# Variants of a minibinder against a DUF1795 domain-containing protein

The starting design is an 83-residue minibinder, modelled with its second helix and C-terminal loop against a DUF1795 domain-containing protein from unclassified Caldilineaceae. All structures and outcomes here come from computation, not from experiment.

Target sequence: MSSTSQPARPRFTSVKTYKHAAGHPSFWYPPEWQLQETDTPHPAVSLYPDPTDEATFISITVQDMGQPLAEEESSLLAEGIEEGLNQLDGCVIERLEVLADVGDWCQEWVCTFVQDGTTRRRRARLFCAGTHLYSVVVQGSTTERYEYWRGMMEWVMLTVLNTTVDMGA

Starting design: PDKELAKEIEKRAEELYASLGGKASVKIRLTYYAAVITISLYLKGVVTEKNLLKQADQFEEKVKKYKANGGKDDPNDKFDFNF

A model of the two together, with the target as the first chain:
């Protein structure tokens, strides 16, 4: 036996709905992934495609602001995100942009940074819907681990606002 | 992650925010939201302890300045998300 094959990228076999008791967040996810809820005053959920790789995950948090986000607040949030990215060790910002058509306001970024001697890759969103402020962080423990899980992890991220998403899309 | 540290920081942030009696400025509210998100992310290993403490300290400092300024923000104060 002289050949080595790369493992096929993972694909959905089935999908389960998560809906927090408070009504937010909700999303669709592979039932074989480990799901953890954190005991906090605000909903926080993490999904781990491989529980032996704790630095590869999707993390979703929601908090109720009690009012919609004002336009001047969105500018301050955007500035705060950029300032925070400048503080990450070895951070290279690949993309930083405001997205149309995600909630009432959404800023998304993609970056790599150094943590625990490795280069992590992260795609994250901070966005508002009504009075709720969401954070969604998709991370790979390395760039290769991110790319391996990318299709499934980013698909789950797209379902967080109950946007209609076809499994075959 | 140090769960007791996270509980302590969460409790202090909630008490400090409540002490404003619902009269938080925009910058105070946004800094509080950032602190809450950072605590949740720290417990999941997303955010380092350094950034957890930095975010918590940023919030506390803004509240102190706000109270010292008679319930007004310092217009030159900056804000950052540390995650």
């Amino acid at each position: 036996m002289s050949s080595t094959s790369q493992p096929a990228r993972p694909r959905f076999t089935s999908v389960k709905t998560y809906k927090h008791a408070a009504g937010h967040p909700s999303f669709w996810y592979p039932p074989e992934w480990q799901l953890q809820e954190t005991d906090t005053p605000h909903p926080a959920v993490s999904l781990y495609p491989d529980p032996t790789d704790e630095a590869t995950f999707i993390s979703i948090t929601v908090q109720d602001m009690g009012q919609p986000l004002a336009e001047e607040e969105s500018s301050l949030l955007a500035e705060g995100i950029e300032e925070g990215l400048n503080q990450l060790d070895g951070c290279v910002i690949e993309r930083l942009e405001v997205l149309a058509d995600v909630g009432d306001w959404c800023q998304e970024w993609v970056c790599t940074f150094v943590q625990d001697g490795t280069t992590r890759r992260r795609r994250a969103r901070l966005f508002c819907a009504g009075t709720h402020l969401y954070s969604v962080v998709v991370q790979g423990s390395t760039t290769e681990r991110y790319e391996y899980w990318r299709g499934m992890m980013e698909w789950v991220m797209l379902t967080v606002l109950n946007t209609t998403v076809d499994m075959g899309a | 992650p140090d769960k007791e540290l996270a509980k302590e920081i969460e409790k202090r942030a909630e008490e400090l925010y409540a002490s404003l009696g619902g009269k938080a400025s925009v910058k105070i509210r946004l800094t509080y939201y950032a602190a809450v998100i950072t605590i949740s992310l720290y417990l999941k290993g997303v955010v380092t302890e350094k950034n957890l403490l930095k975010q918590a300290d940023q919030f506390e400092e803004k509240v102190k300045k706000y109270k010292a300024n008679g319930g007004k923000d310092d217009p030159n104060d900056k804000f950052d998300f540390n995650f």

At one end of binder helix 2, V26, K27 and L30 rest on the target helix bearing E73, L76 and L77, and binder R29 forms a salt bridge with target E73. Further along, binder Y33 meets target Q63, M65 and L133, and binder K44 lies over target strand residues A44 and S46. The binder's C-terminal loop sets F79, F81 and F83 against a largely hydrophobic surface that includes target L77, I81, W109 and L126.

Each trial modifies the baseline, meaning the best design so far, and is compared with it. Changes always refer to binder residues.

## 1. R29P and D80L

R29P with D80L is predicted to reduce affinity. In the baseline, binder R29 touches target Q67 and pairs with E73, while binder D80 lies against target E83. The variant cannot be placed reliably, so its contacts are unknown. Proline removes the positive charge and tends to disrupt helices, but the two changes are not separated here.

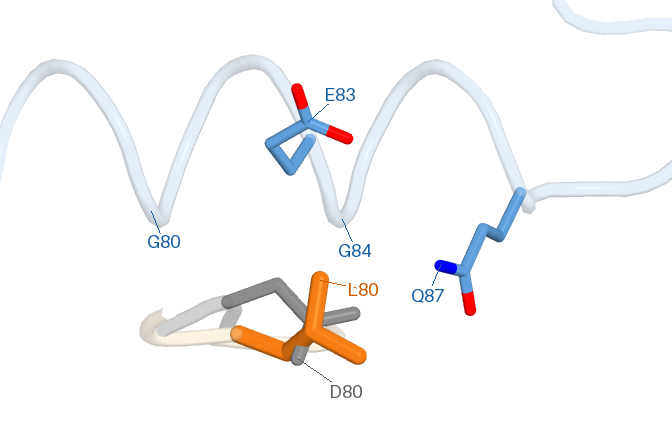
D80L beside target G80, E83, G84 and Q87, with the old side chain in gray, the new one in orange and target residues in blue. These views use one predicted model apiece and draw its polar contacts as dashes; only those that persist from model to model count as bonds in the text.

## 2. R29H

R29H versus the baseline in predicted binding: a large advantage to the baseline. No dependable bound arrangement emerges. Histidine is shorter than arginine and mostly uncharged at neutral pH, so it probably cannot maintain the salt bridge to target E73.

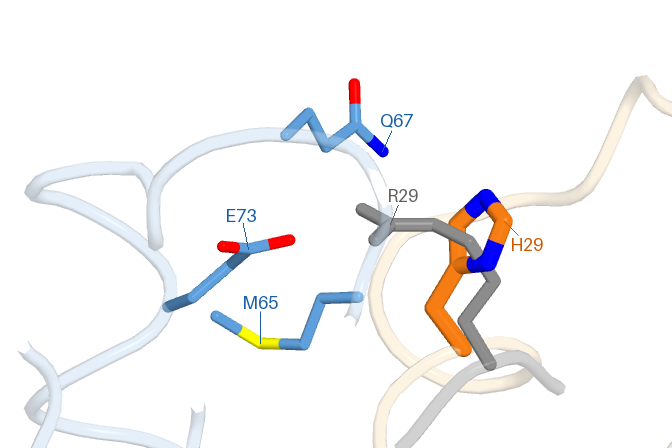
R29H with target M65, Q67 and E73.

## 3. V36Y and F79T

Together, V36Y and F79T are expected to weaken the complex. Binder V36 originally contacts target H42, and binder F79 covers target L76, L77 and G80. The variant's placement is uncertain. Crowding by the tyrosine or loss of hydrophobic cover with the small threonine could each contribute.

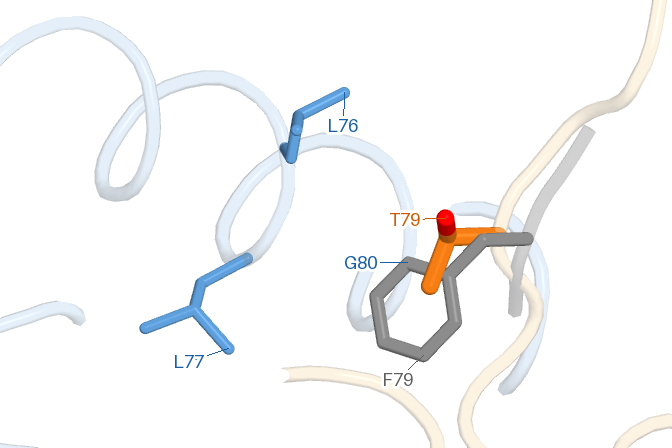
F79T with target L76, L77 and G80.

## 4. F79H

With F79H, the design likely ranks below the baseline in predicted binding. Its new contacts cannot be assigned with confidence. Histidine retains a ring but is more polar than phenylalanine, which plausibly makes it a poorer partner for target L76 and L77.

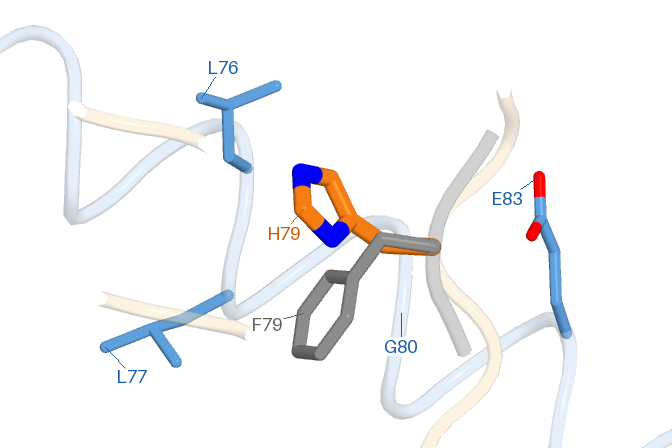
F79H with target L76, L77, G80 and E83.

## 5. R29L

R29L is computed to be strongly affinity-reducing. Leucine suits a helix but cannot pair with target E73, and the variant has no reliable position on the target. Taken with R29H, this suggests that the site depends on arginine's reach and charge.

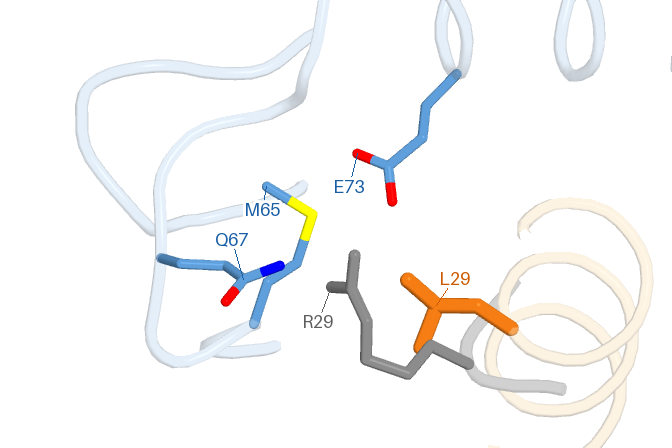
R29L with target M65, Q67 and E73.

## 6. V26A

V26A holds a large advantage over the baseline in modelled binding. Alanine touches target E73, as valine did. Elsewhere, binder V46 gains contact with target V137, and binder Y33 loses target L133. These modest shifts do not explain the size of the effect, although alanine's smaller bulk and greater preference for helices may help seat helix 2. V26A is carried forward.

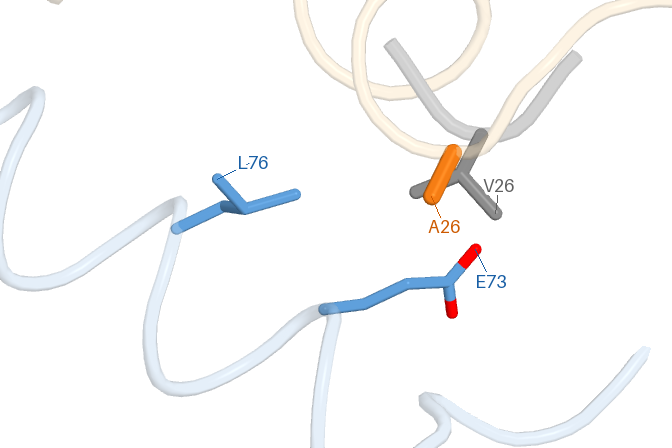
V26A with target E73 and L76.

## 7. D80S

D80S is expected to leave the strength of the complex about unchanged. In the current baseline, binder D80 hydrogen-bonds to target Q87 but sits near the like charge of target E83. Serine still touches E83 and gives up both the repulsion and the hydrogen bond, effects that may cancel. The change is not kept.

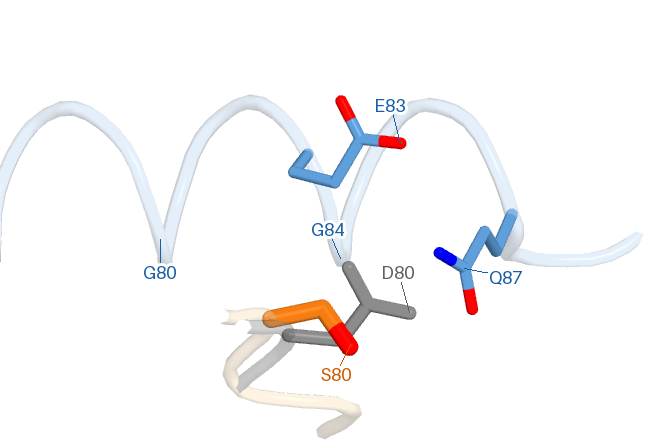
D80S with target G80, E83, G84 and Q87.

## 8. K44Y

With K44Y, predicted binding falls below that of the baseline. Binder K44 lies across target T38, A44, V45 and S46, hydrogen-bonds to the backbone of target Q36, and bonds through its own backbone to target Y48. Tyrosine extends the packing to target Q36 and E37 and replaces those bonds with ones to the backbone of target T38 and A44. Binder V36 and I39 both lose target P41, so accommodating the ring may shift the helix.

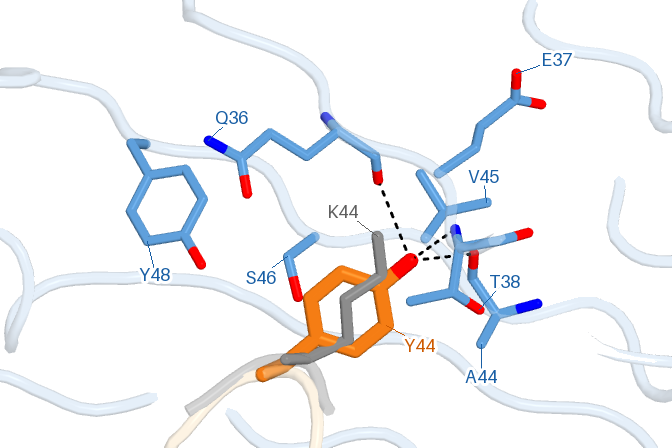
K44Y with target Q36, E37, T38, A44, V45, S46 and Y48.

## 9. S40V

The prediction for S40V is a large loss of affinity. Binder S40 only grazes target P41, H42, A44 and T61, whereas valine presses on A44 and T61. Binder V36 and I39 lose target P41, and binder I37 exchanges target L133 for S135. The branched side chain may be too bulky to let the helix lie close.

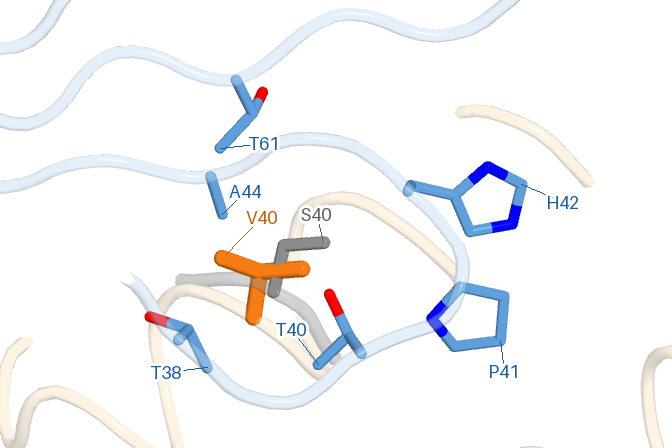
S40V with target T38, T40, P41, H42, A44 and T61.

## 10. I39Y

Between I39Y and the baseline, computed binding heavily favors the baseline. Binder I39 rests on target P41, but tyrosine finds no lasting partner. Binder V36 also loses P41, and binder V46 loses both its contact with target V137 and its backbone hydrogen bond to target R122. The large ring appears to disturb the fit beyond its own site.

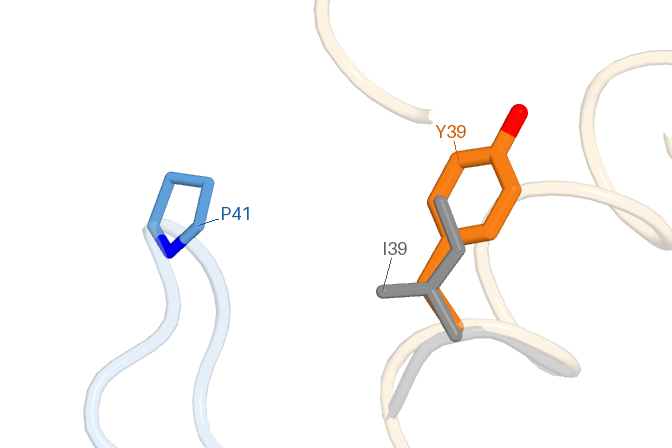
I39Y with target P41.

## 11. K44L

K44L is expected to strengthen the complex. Leucine keeps the contacts with target T38, A44 and V45 and the backbone hydrogen bond to target Y48, while giving up target Q36 and S46. Binder S40 now settles against target T61. A compact, uncharged side chain may cost less to bury on this strand surface than lysine. K44L joins V26A in the baseline.

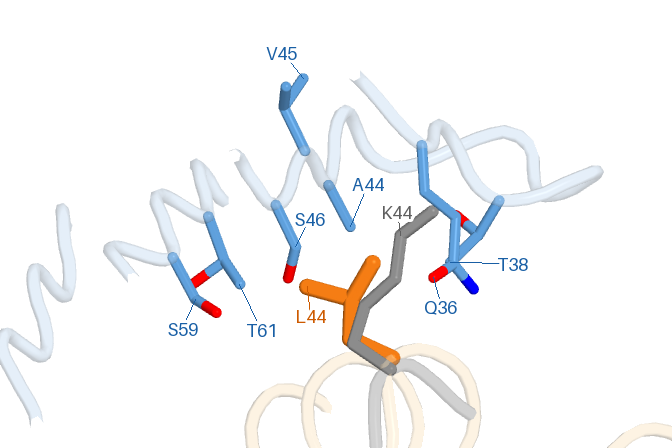
K44L with target Q36, T38, A44, V45, S46, S59 and T61.

## 12. L44Y and N82H

With L44Y and N82H, the design likely ranks far below the baseline in modelled affinity. Tyrosine again spreads to target Q36 and E37 and forfeits the bond to target Y48. Binder N82 had hydrogen-bonded to the backbone of target G84, but histidine only brushes G84 and Q87. Binder F83 also loses its backbone bond to target W109 and its contact with target A124. Trial 8 casts suspicion on the tyrosine, though either change may contribute.

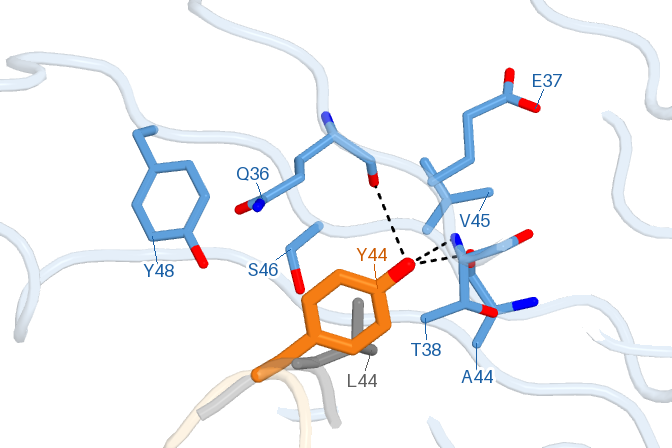
L44Y with target Q36, E37, T38, A44, V45, S46 and Y48.

## 13. F81Y

F81Y is predicted to be affinity-reducing. Tyrosine preserves the backbone hydrogen bond with target G80 and the contact with target L126, and adds target L77 and I81. However, binder V36, I37 and S40 lose target Q63, L133 and T61, respectively. The hydroxyl may be awkward to accommodate in these hydrophobic surroundings.

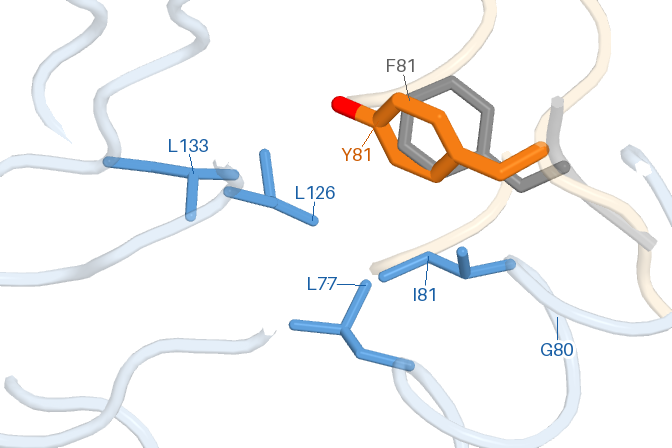
F81Y with target L77, G80, I81, L126 and L133.

## 14. L41E and D80Y

L41E plus D80Y versus the baseline in predicted binding: advantage to the variant. Binder L41 touched target T61, whereas glutamate hydrogen-bonds to target S135. Tyrosine at binder position 80 lies against target E83 and Q87, giving up aspartate's hydrogen bond to Q87 and removing a negative charge near E83. Among other shifts, binder F81 gains target L77, and binder Y33 loses its bond to the backbone of target M65. Neither change can be credited alone, and both are carried forward.

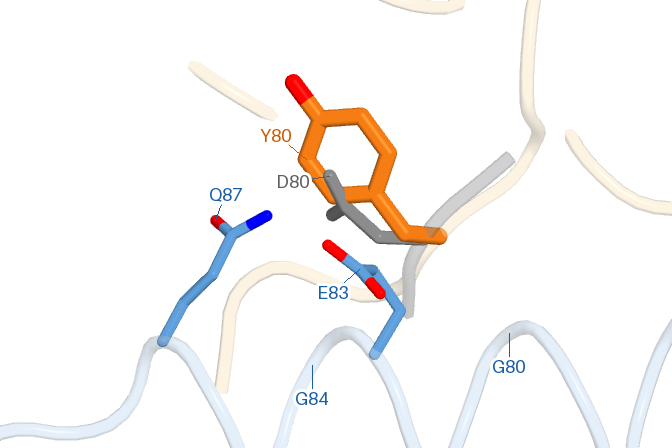
D80Y with target G80, E83, G84 and Q87.

## 15. K7N and L44T

K7N with L44T is expected to leave the complex about as stable as before. Binder position 7 makes no persistent target contact with either side chain. Threonine at binder position 44 keeps target A44 and S46, loses T38, V45 and Y48, and adds a hydrogen bond to target S59. Binder V46 regains target R122 and V137. These gains may offset the lost packing, and the baseline is retained.

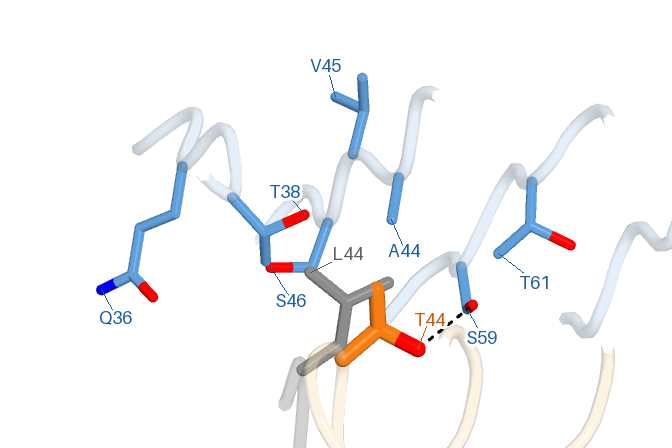
L44T with target Q36, T38, A44, V45, S46, S59 and T61.

## 16. F81S

With F81S, the design is predicted to rank below the baseline as a binder. Binder F81 nestles against target L77, G80, I81 and L126 and shares a backbone hydrogen bond with G80. Serine only skims target G80 and G84, and binder F79 loses target L76. Binder F83 picks up target L126 and R122, apparently without making up for the missing ring. The change is not kept.

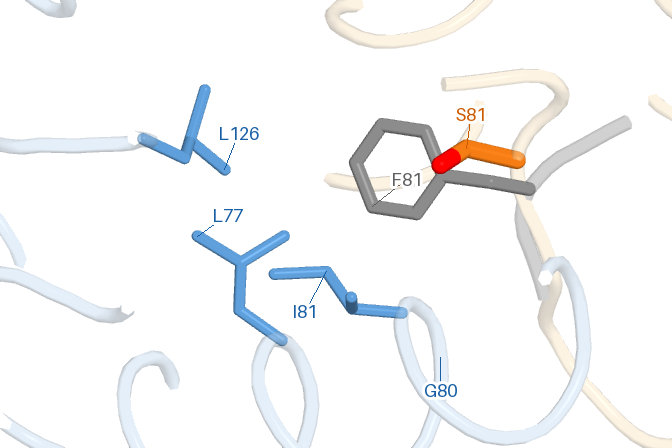
F81S with target L77, G80, I81 and L126.

## The resulting design

The best design overall is that of trial 14, which carries V26A, L41E, K44L and D80Y. Its predicted binding is far better than that of the starting design, and its interface is modelled with confidence.

Final design: PDKELAKEIEKRAEELYASLGGKASAKIRLTYYAAVITISEYLLGVVTEKNLLKQADQFEEKVKKYKANGGKDDPNDKFYFNF

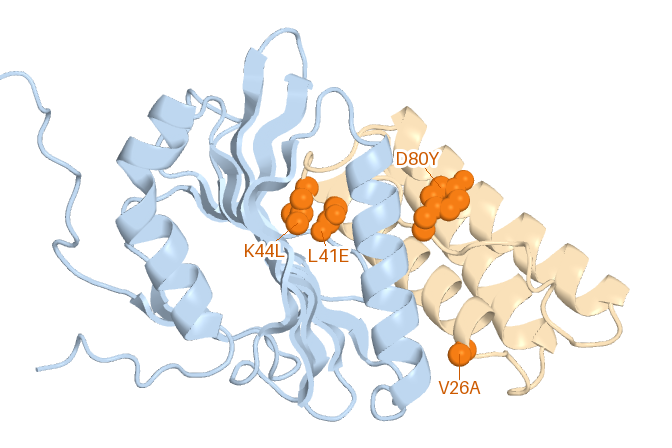
The whole final complex, with the target in pale blue, the binder in pale orange and the side chains that differ from the start as orange spheres.

## What the predictions favor

Against the target helix bearing E73, L76 and L77, the predictions favor a small alanine at binder position 26 and an arginine at 29 that pairs with target E73. Binder L30 and Y33 provide neighboring packing, although neither is varied here.

Over the target's strands and its P41 loop, they favor moderate bulk on the binder: isoleucine at 39, a small serine at 40 and a compact, uncharged residue at 44. Leucine is preferred there to lysine, and threonine appears comparable when tested alongside K7N. Binder E41, bonded to target S135, and binder Y80, lying on target E83 and Q87, are supported only as a pair.

In the binder's C-terminal loop, phenylalanine is favored at 79 and 81 to cover target L76, L77, I81 and L126, while the unvaried binder F83 extends the packing to target W109. The predictions argue against replacing binder R29, putting polar side chains at 79 or 81, placing valine at 40, or introducing tyrosine at 39 or 44, even where a larger side chain adds local contacts.